Client: How does a nanobody grip a site made mostly of loops, where oily rings lie among polar and charged groups? My target is a bacterial phosphodiester glycosidase domain-containing protein.

Target sequence: MNSTKVIVDTASESDCGNDCPVLTLADYVSRNGAWAGINGSYFCPASYPSCAGKTNSFDTLVMNKNKRYFNSDNNVYSTVPAAIFSAGSARFVGQSLEWGRDTGPDSVIANYPLLVAGGNINFTEAPNEPKFGGKAARTFIAAKGNMVYIGIVQGASMGESAKVLKALGMDGALNLDQGGSTALWHGGYKAGPGRNIPNAILFVNR

Starting nanobody: EVQLVESGGGVVQPGGSLRLSCVASRIFNHHGDFAWYRQTPGNQRDWLATIEGDESTEYADSVKGRFTVSRDNAKNTVYLQMNSLRPEDTALYYCRDVYLQYWGQGTLVTVSS

Modelled complex:
């Protein structure tokens, strides 16, 4: 019996443009009774001076587990990729505006880059561009068939992360927030705890 | 629809300066990398400079010390300050959003007397 559901939870109950609440991944796991989880999408952290006046606000579109939309007023410009969760499955679109007018997904999270699409590498570094951004822990949400995966590609550039996920046979894979936001939970922190975050992806029993 | 728009190109004398702008017409990628390239007719686009989300920078040897890339996230804009311009800097200059894989349309810089 498959009873797993994938959800996006947010510390804020409704859309928030400034001084937005944040929680640890452990708090998200606990309050949802989740058995696994990972940090969510990019946001404007309080520690960045450029985020004054929009502290902890969402940089991408989110529809949380309660069907509440975050950063949705920019829907005409939602050209950022998204992962769309229904029950225990996920699908991926190249631009958020493409997720369709289908109703009933449980939650949605946009982020970038889209690493794998339609079973193919979707992100490559530009020609003649030197490798930069270094090797890092690259968090992801991915799907293969009816299975959804969260994890970290350790010591990878963004392009290397895409190659690894393609080689693992993923049908779709989306990059998540990184650096100080990095957190992965399964029976305890496998990475993190990191900074407090405004949203997270969680695996719960239906 | 156009995601990135370059401006600030023009005609300038050798030794002169120009500042190019690249404006994101939609969502500005605070965590992403932006790069500047240039292209002369019949050649590939040449990478010039990259600025990361944390504002760390890298430059091609041909422009290091003369060109400076910067970003102003409040204005959704990336800049290329070009100093000590030479005739060989004449090219079509492009901005690129690395993670979303967008190119701008380019702005022409001509360095001649």

Consultant: It has to cover the rings while giving any buried polar group a partner. The structures here are modelled, and the binding effects are computed from them, not measured. Numbering is sequential along each chain, with no antibody scheme.

Client: Replacements are all in the nanobody. What does Y99L in CDR3 do?

Consultant: Predicted binding is reduced. The tyrosine lies against target Y112, P113, F123 and M158, whereas the leucine variant finds no reliable pose. This hydrophobic patch may need a broader side chain.

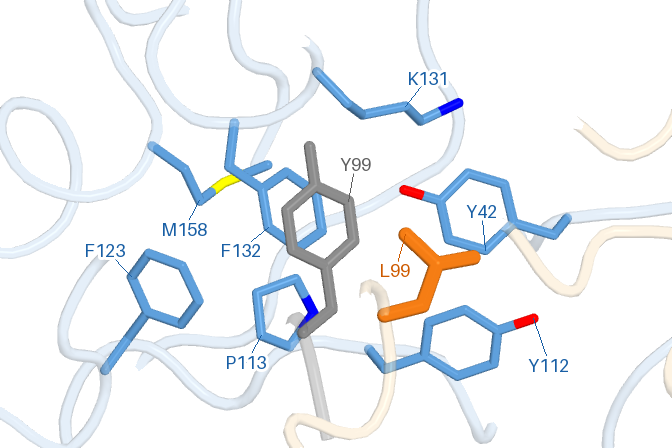
Y99L is shown near target Y112, P113, F123 and M158, with the old side chain gray, the new one orange and target residues blue. Each close-up shows one of several predicted models, with close polar atoms joined by dashes; some don't hold up in repeat predictions, and the text doesn't count them.

Client: And L100P, next door?

Consultant: Predicted binding is essentially unchanged. Leucine touches target Y112, while proline meets T79 in a shifted pose. Contacts gained and lost elsewhere may cancel. The starting design remains the current lead.

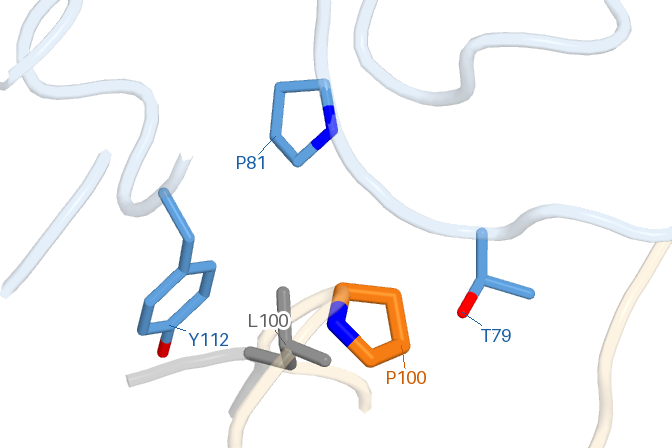
L100P is shown with target T79, P81 and Y112.

Client: What about A35G in CDR1?

Consultant: It comes out ahead in the prediction and becomes the current lead. Alanine only grazes target E129, and glycine has no lasting contact. The pose moves, however, and framework Y37 hydrogen-bonds to that glutamate. Removing the methyl group may allow this settling.

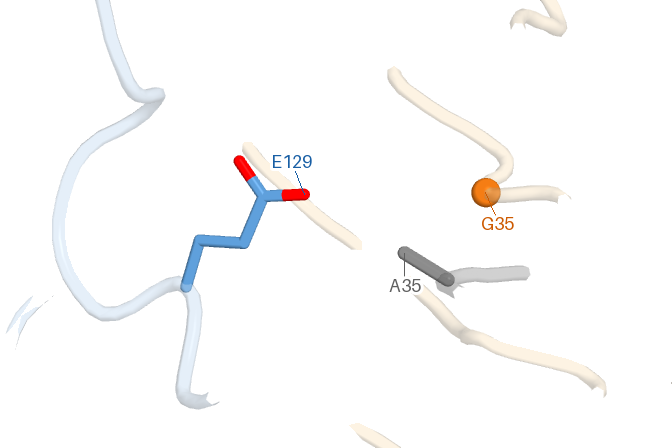
A35G is shown with target E129.

Client: How does D33T+E52A+E58Y+Y99R compare with that?

Consultant: It ranks lower in the prediction. Nanobody D33 and E52 lose their salt bridges to target K131, and R99 lacks the tyrosine's contacts with K131 and F132. The new T33 and Y58 reach target F132, but perhaps that cannot repay the lost charge pairing.

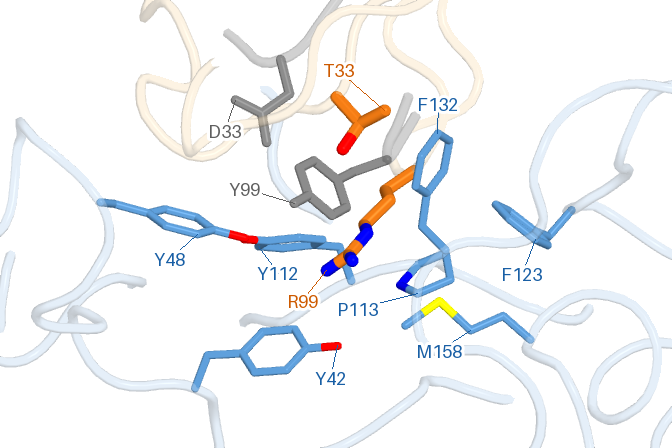
Y99R and D33T are shown near target Y48, Y112, F132 and M158.

Client: And H30Y+D54T+V98H+Y99W?

Consultant: The prediction puts it about level, so the current lead stays. Y30 loses the histidine's hydrogen bond to target D59, and T54 has no steady partner. In a shifted pose, H98 meets target F132, and W99 lies on V80 and Y112. Gains may offset losses.

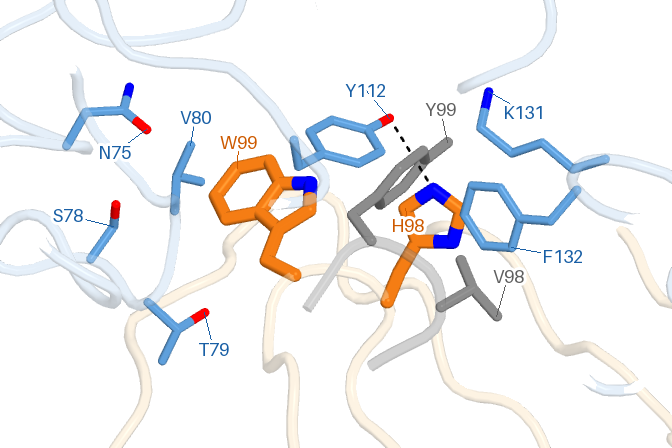
Y99W and V98H are shown near target V80, Y112 and F132, with the old binder laid onto the new pose.

Client: What happens with I27V+F28L+R96Y+Y99Q?

Consultant: This set comes out behind in the prediction. Position 27 has no stable contact either way, and L28 leaves target T79. Y96 cannot keep arginine's salt bridge to target E129, and Q99 retains only Y112. Any of these losses could contribute.

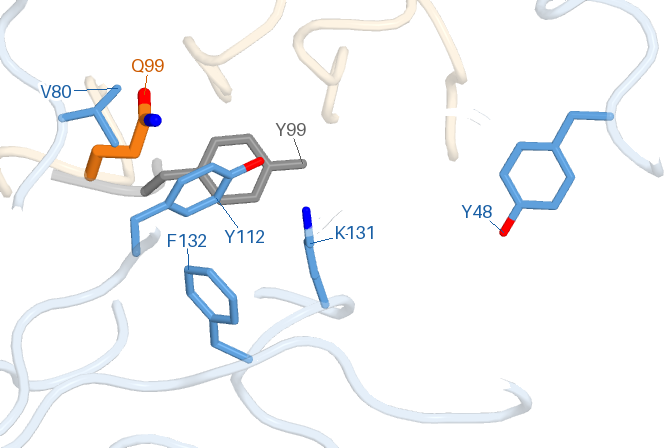
Y99Q is shown near target Y112, K131 and F132.

Client: And F28I+R96K+Y99F+L100R?

Consultant: Predicted binding holds about steady, and nothing carries forward. F99 keeps a ring against target Y112 and F132. I28 leaves target T79, but R100 hydrogen-bonds to it, and K96 trades the E129 salt bridge for a bond to the T124 backbone. Both salt bridges to target K131 also vanish, so they appear replaceable.

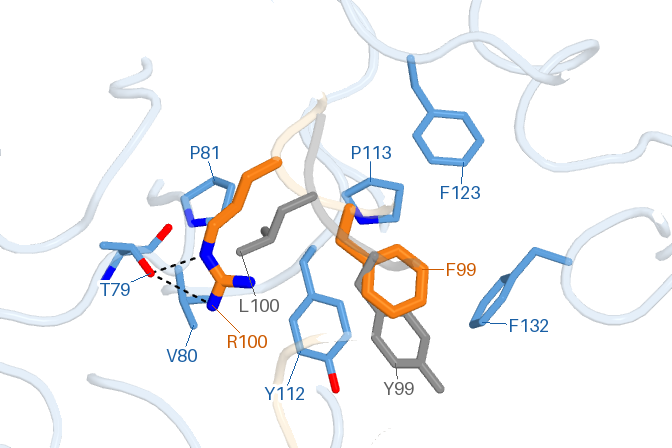
Y99F and L100R are shown near target T79, Y112, P113 and F132.

Client: What does I27V do alone?

Consultant: It leaves predicted binding about the same, and the current lead stands. Neither side chain holds the target steadily, which may explain why one carbon fewer matters little.

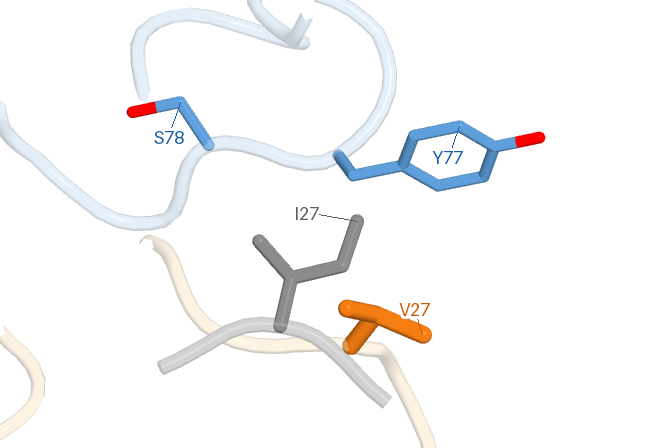
I27V is shown with target Y77 and S78.

Client: How about D33S+G53R+D54E+Q101L?

Consultant: The prediction ranks it lower. S33 loses aspartate's bonds to target Y48 and K131, R53 finds no partner, and E54 touches S50. L101 packs against target P113 and F123 but cannot make glutamine's hydrogen bond to the T124 backbone. Lost polar pairing is a plausible cause.

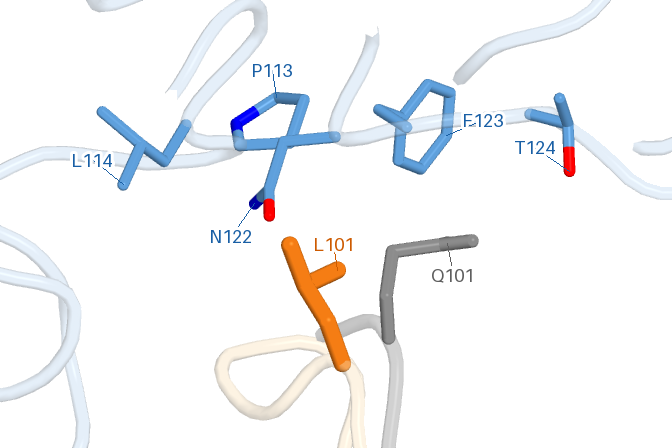
Q101L is shown near target P113, F123 and T124.

Client: And H30F in CDR1?

Consultant: Predicted binding is sharply reduced. Histidine rests on target Y48 and S50 and hydrogen-bonds to D59; with phenylalanine, no dependable pose emerges. Since tyrosine was tolerated alongside other replacements, I suspect the missing polar group more than ring size.

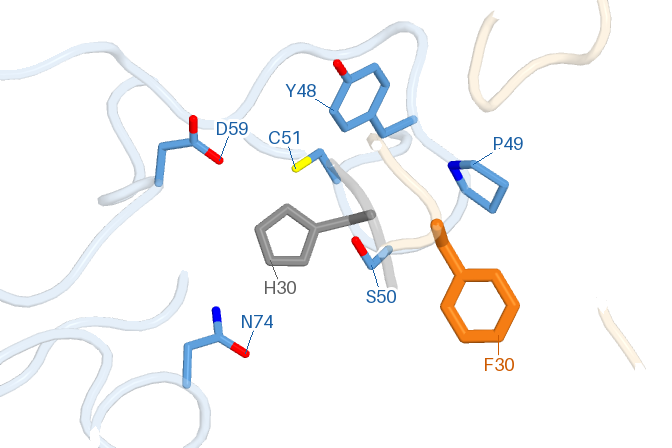
H30F is shown near target Y48, S50 and D59, with the variant laid onto the earlier design's pose.

Client: What about H30E+H31G+Y99T+Q101H?

Consultant: It falls far behind in the prediction, with no trustworthy pose. The original residues touch target Y48, D59, Y112, F123 and F132. Glutamate might repel target D59, and glycine and threonine remove rings, but this round cannot separate the causes.

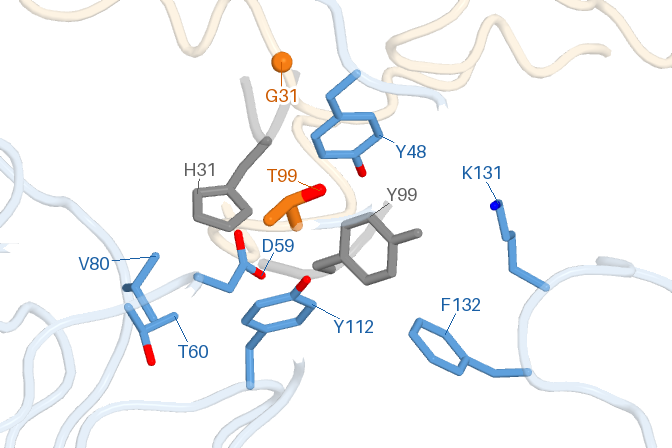
Y99T and H31G are shown near target Y48, Y112 and F132, with the variant laid onto the earlier design's pose.

Client: And N29L+D33I+F34Y+Y99W?

Consultant: Predicted binding is greatly improved, making this the current lead. The pose shifts, and W99 spans target Y112, P113, F123, F132 and M158. L29 reaches target Y112, where asparagine had no steady contact. I33 exchanges polar bonds for packing on target F132, while position 34 still has no partner. The hydrophobic replacements may cooperate, since tryptophan brought no net gain in its earlier combination.

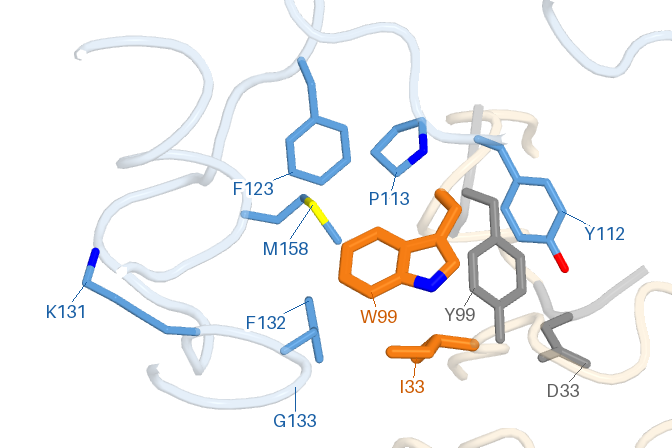
Y99W and D33I are shown near target Y112, P113, F123, F132 and M158.

Client: What does F28L do on that background?

Consultant: It ranks higher in the prediction and takes over as the current lead. Neither residue holds the target, though neighbouring L29 gains contact with target V80. The effect may be indirect, through the shape of CDR1.

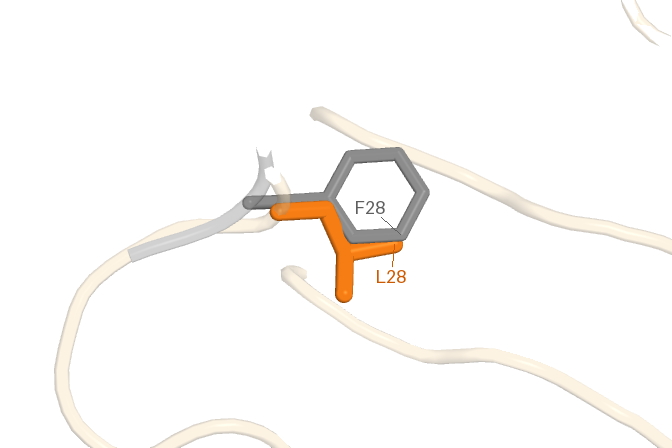
F28L is shown, with no target residue close enough to be drawn.

Client: And L29W+G32F+G53Y+D54L?

Consultant: It ranks much lower in the prediction. F32 and Y53 reach target Y112 and Y48, but W29 loses leucine's hold on V80 and Y112, and L54 only brushes Y48. Both CDR1 histidines lose hydrogen bonds, suggesting that the added bulk unsettles the loop.

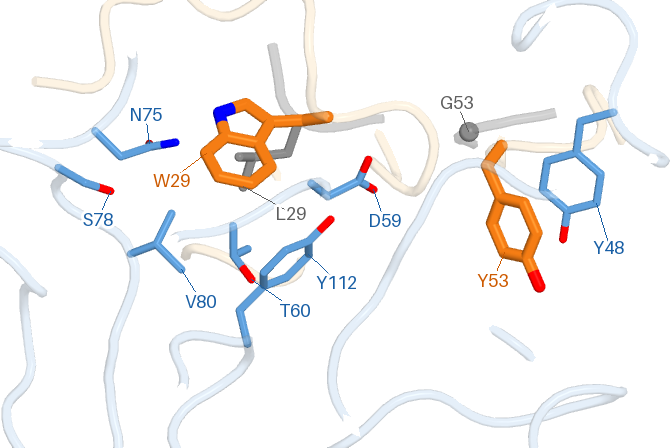
L29W and G53Y are shown near target Y48, V80 and Y112.

Client: What about H31I+E52T+E55L+W99M?

Consultant: Predicted binding drops steeply. I31 keeps target Y42 and Y48 but loses P45 and the hydrogen bonds to F43 and Y112. M99 no longer covers target F123 or F132. T52 and L55 make little contact, so the two lost rings are the likelier causes.

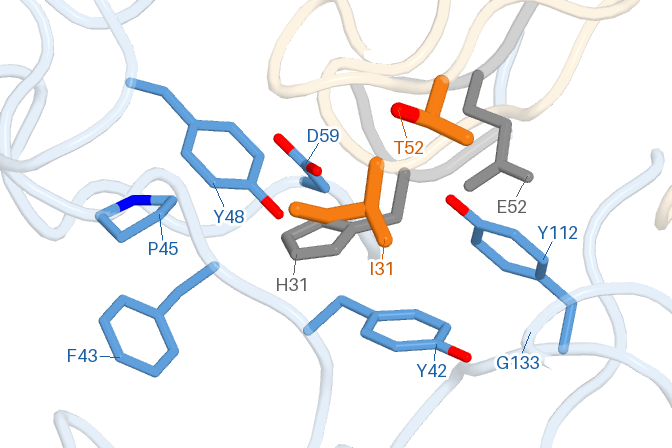
H31I and E52T are shown near target Y42, F43, Y48, Y112 and G133.

Client: Which design is best overall?

Consultant: The one carrying F28L+N29L+D33I+F34Y+A35G+Y99W, which ranks far above the start in predicted binding and has a confidently modelled interface.

Final nanobody: EVQLVESGGGVVQPGGSLRLSCVASRILLHHGIYGWYRQTPGNQRDWLATIEGDESTEYADSVKGRFTVSRDNAKNTVYLQMNSLRPEDTALYYCRDVWLQYWGQGTLVTVSS

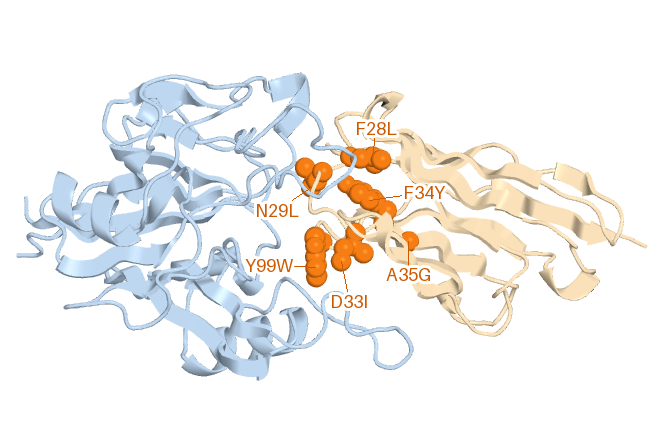
The final complex is shown with the target pale blue, the binder pale orange and side chains that differ from the start as orange spheres.

Client: So what does this target want?

Consultant: The predictions favor a broad aromatic at nanobody position 99, covering the patch around target Y112, F123 and F132. Tryptophan does best in company with aliphatic residues at 29 and 33. They also favor glycine at 35 and leucine at 28, probably for indirect reasons.

Around that core, the modelled interface relies on polar partners. Nanobody H30 sits by target S50 and D59, H31 bonds to the F43 backbone, Y37 and R96 pair with E129, and Q101 bonds to the N122 and T124 backbone. Positions 27 and 100 look more forgiving.

The predictions argue against phenylalanine at 30 and leucine at 99. With less certainty, because the replacements came in groups, they also disfavor other non-aromatic residues at 99, losing H31, and crowding positions 29, 32 and 53 with large rings.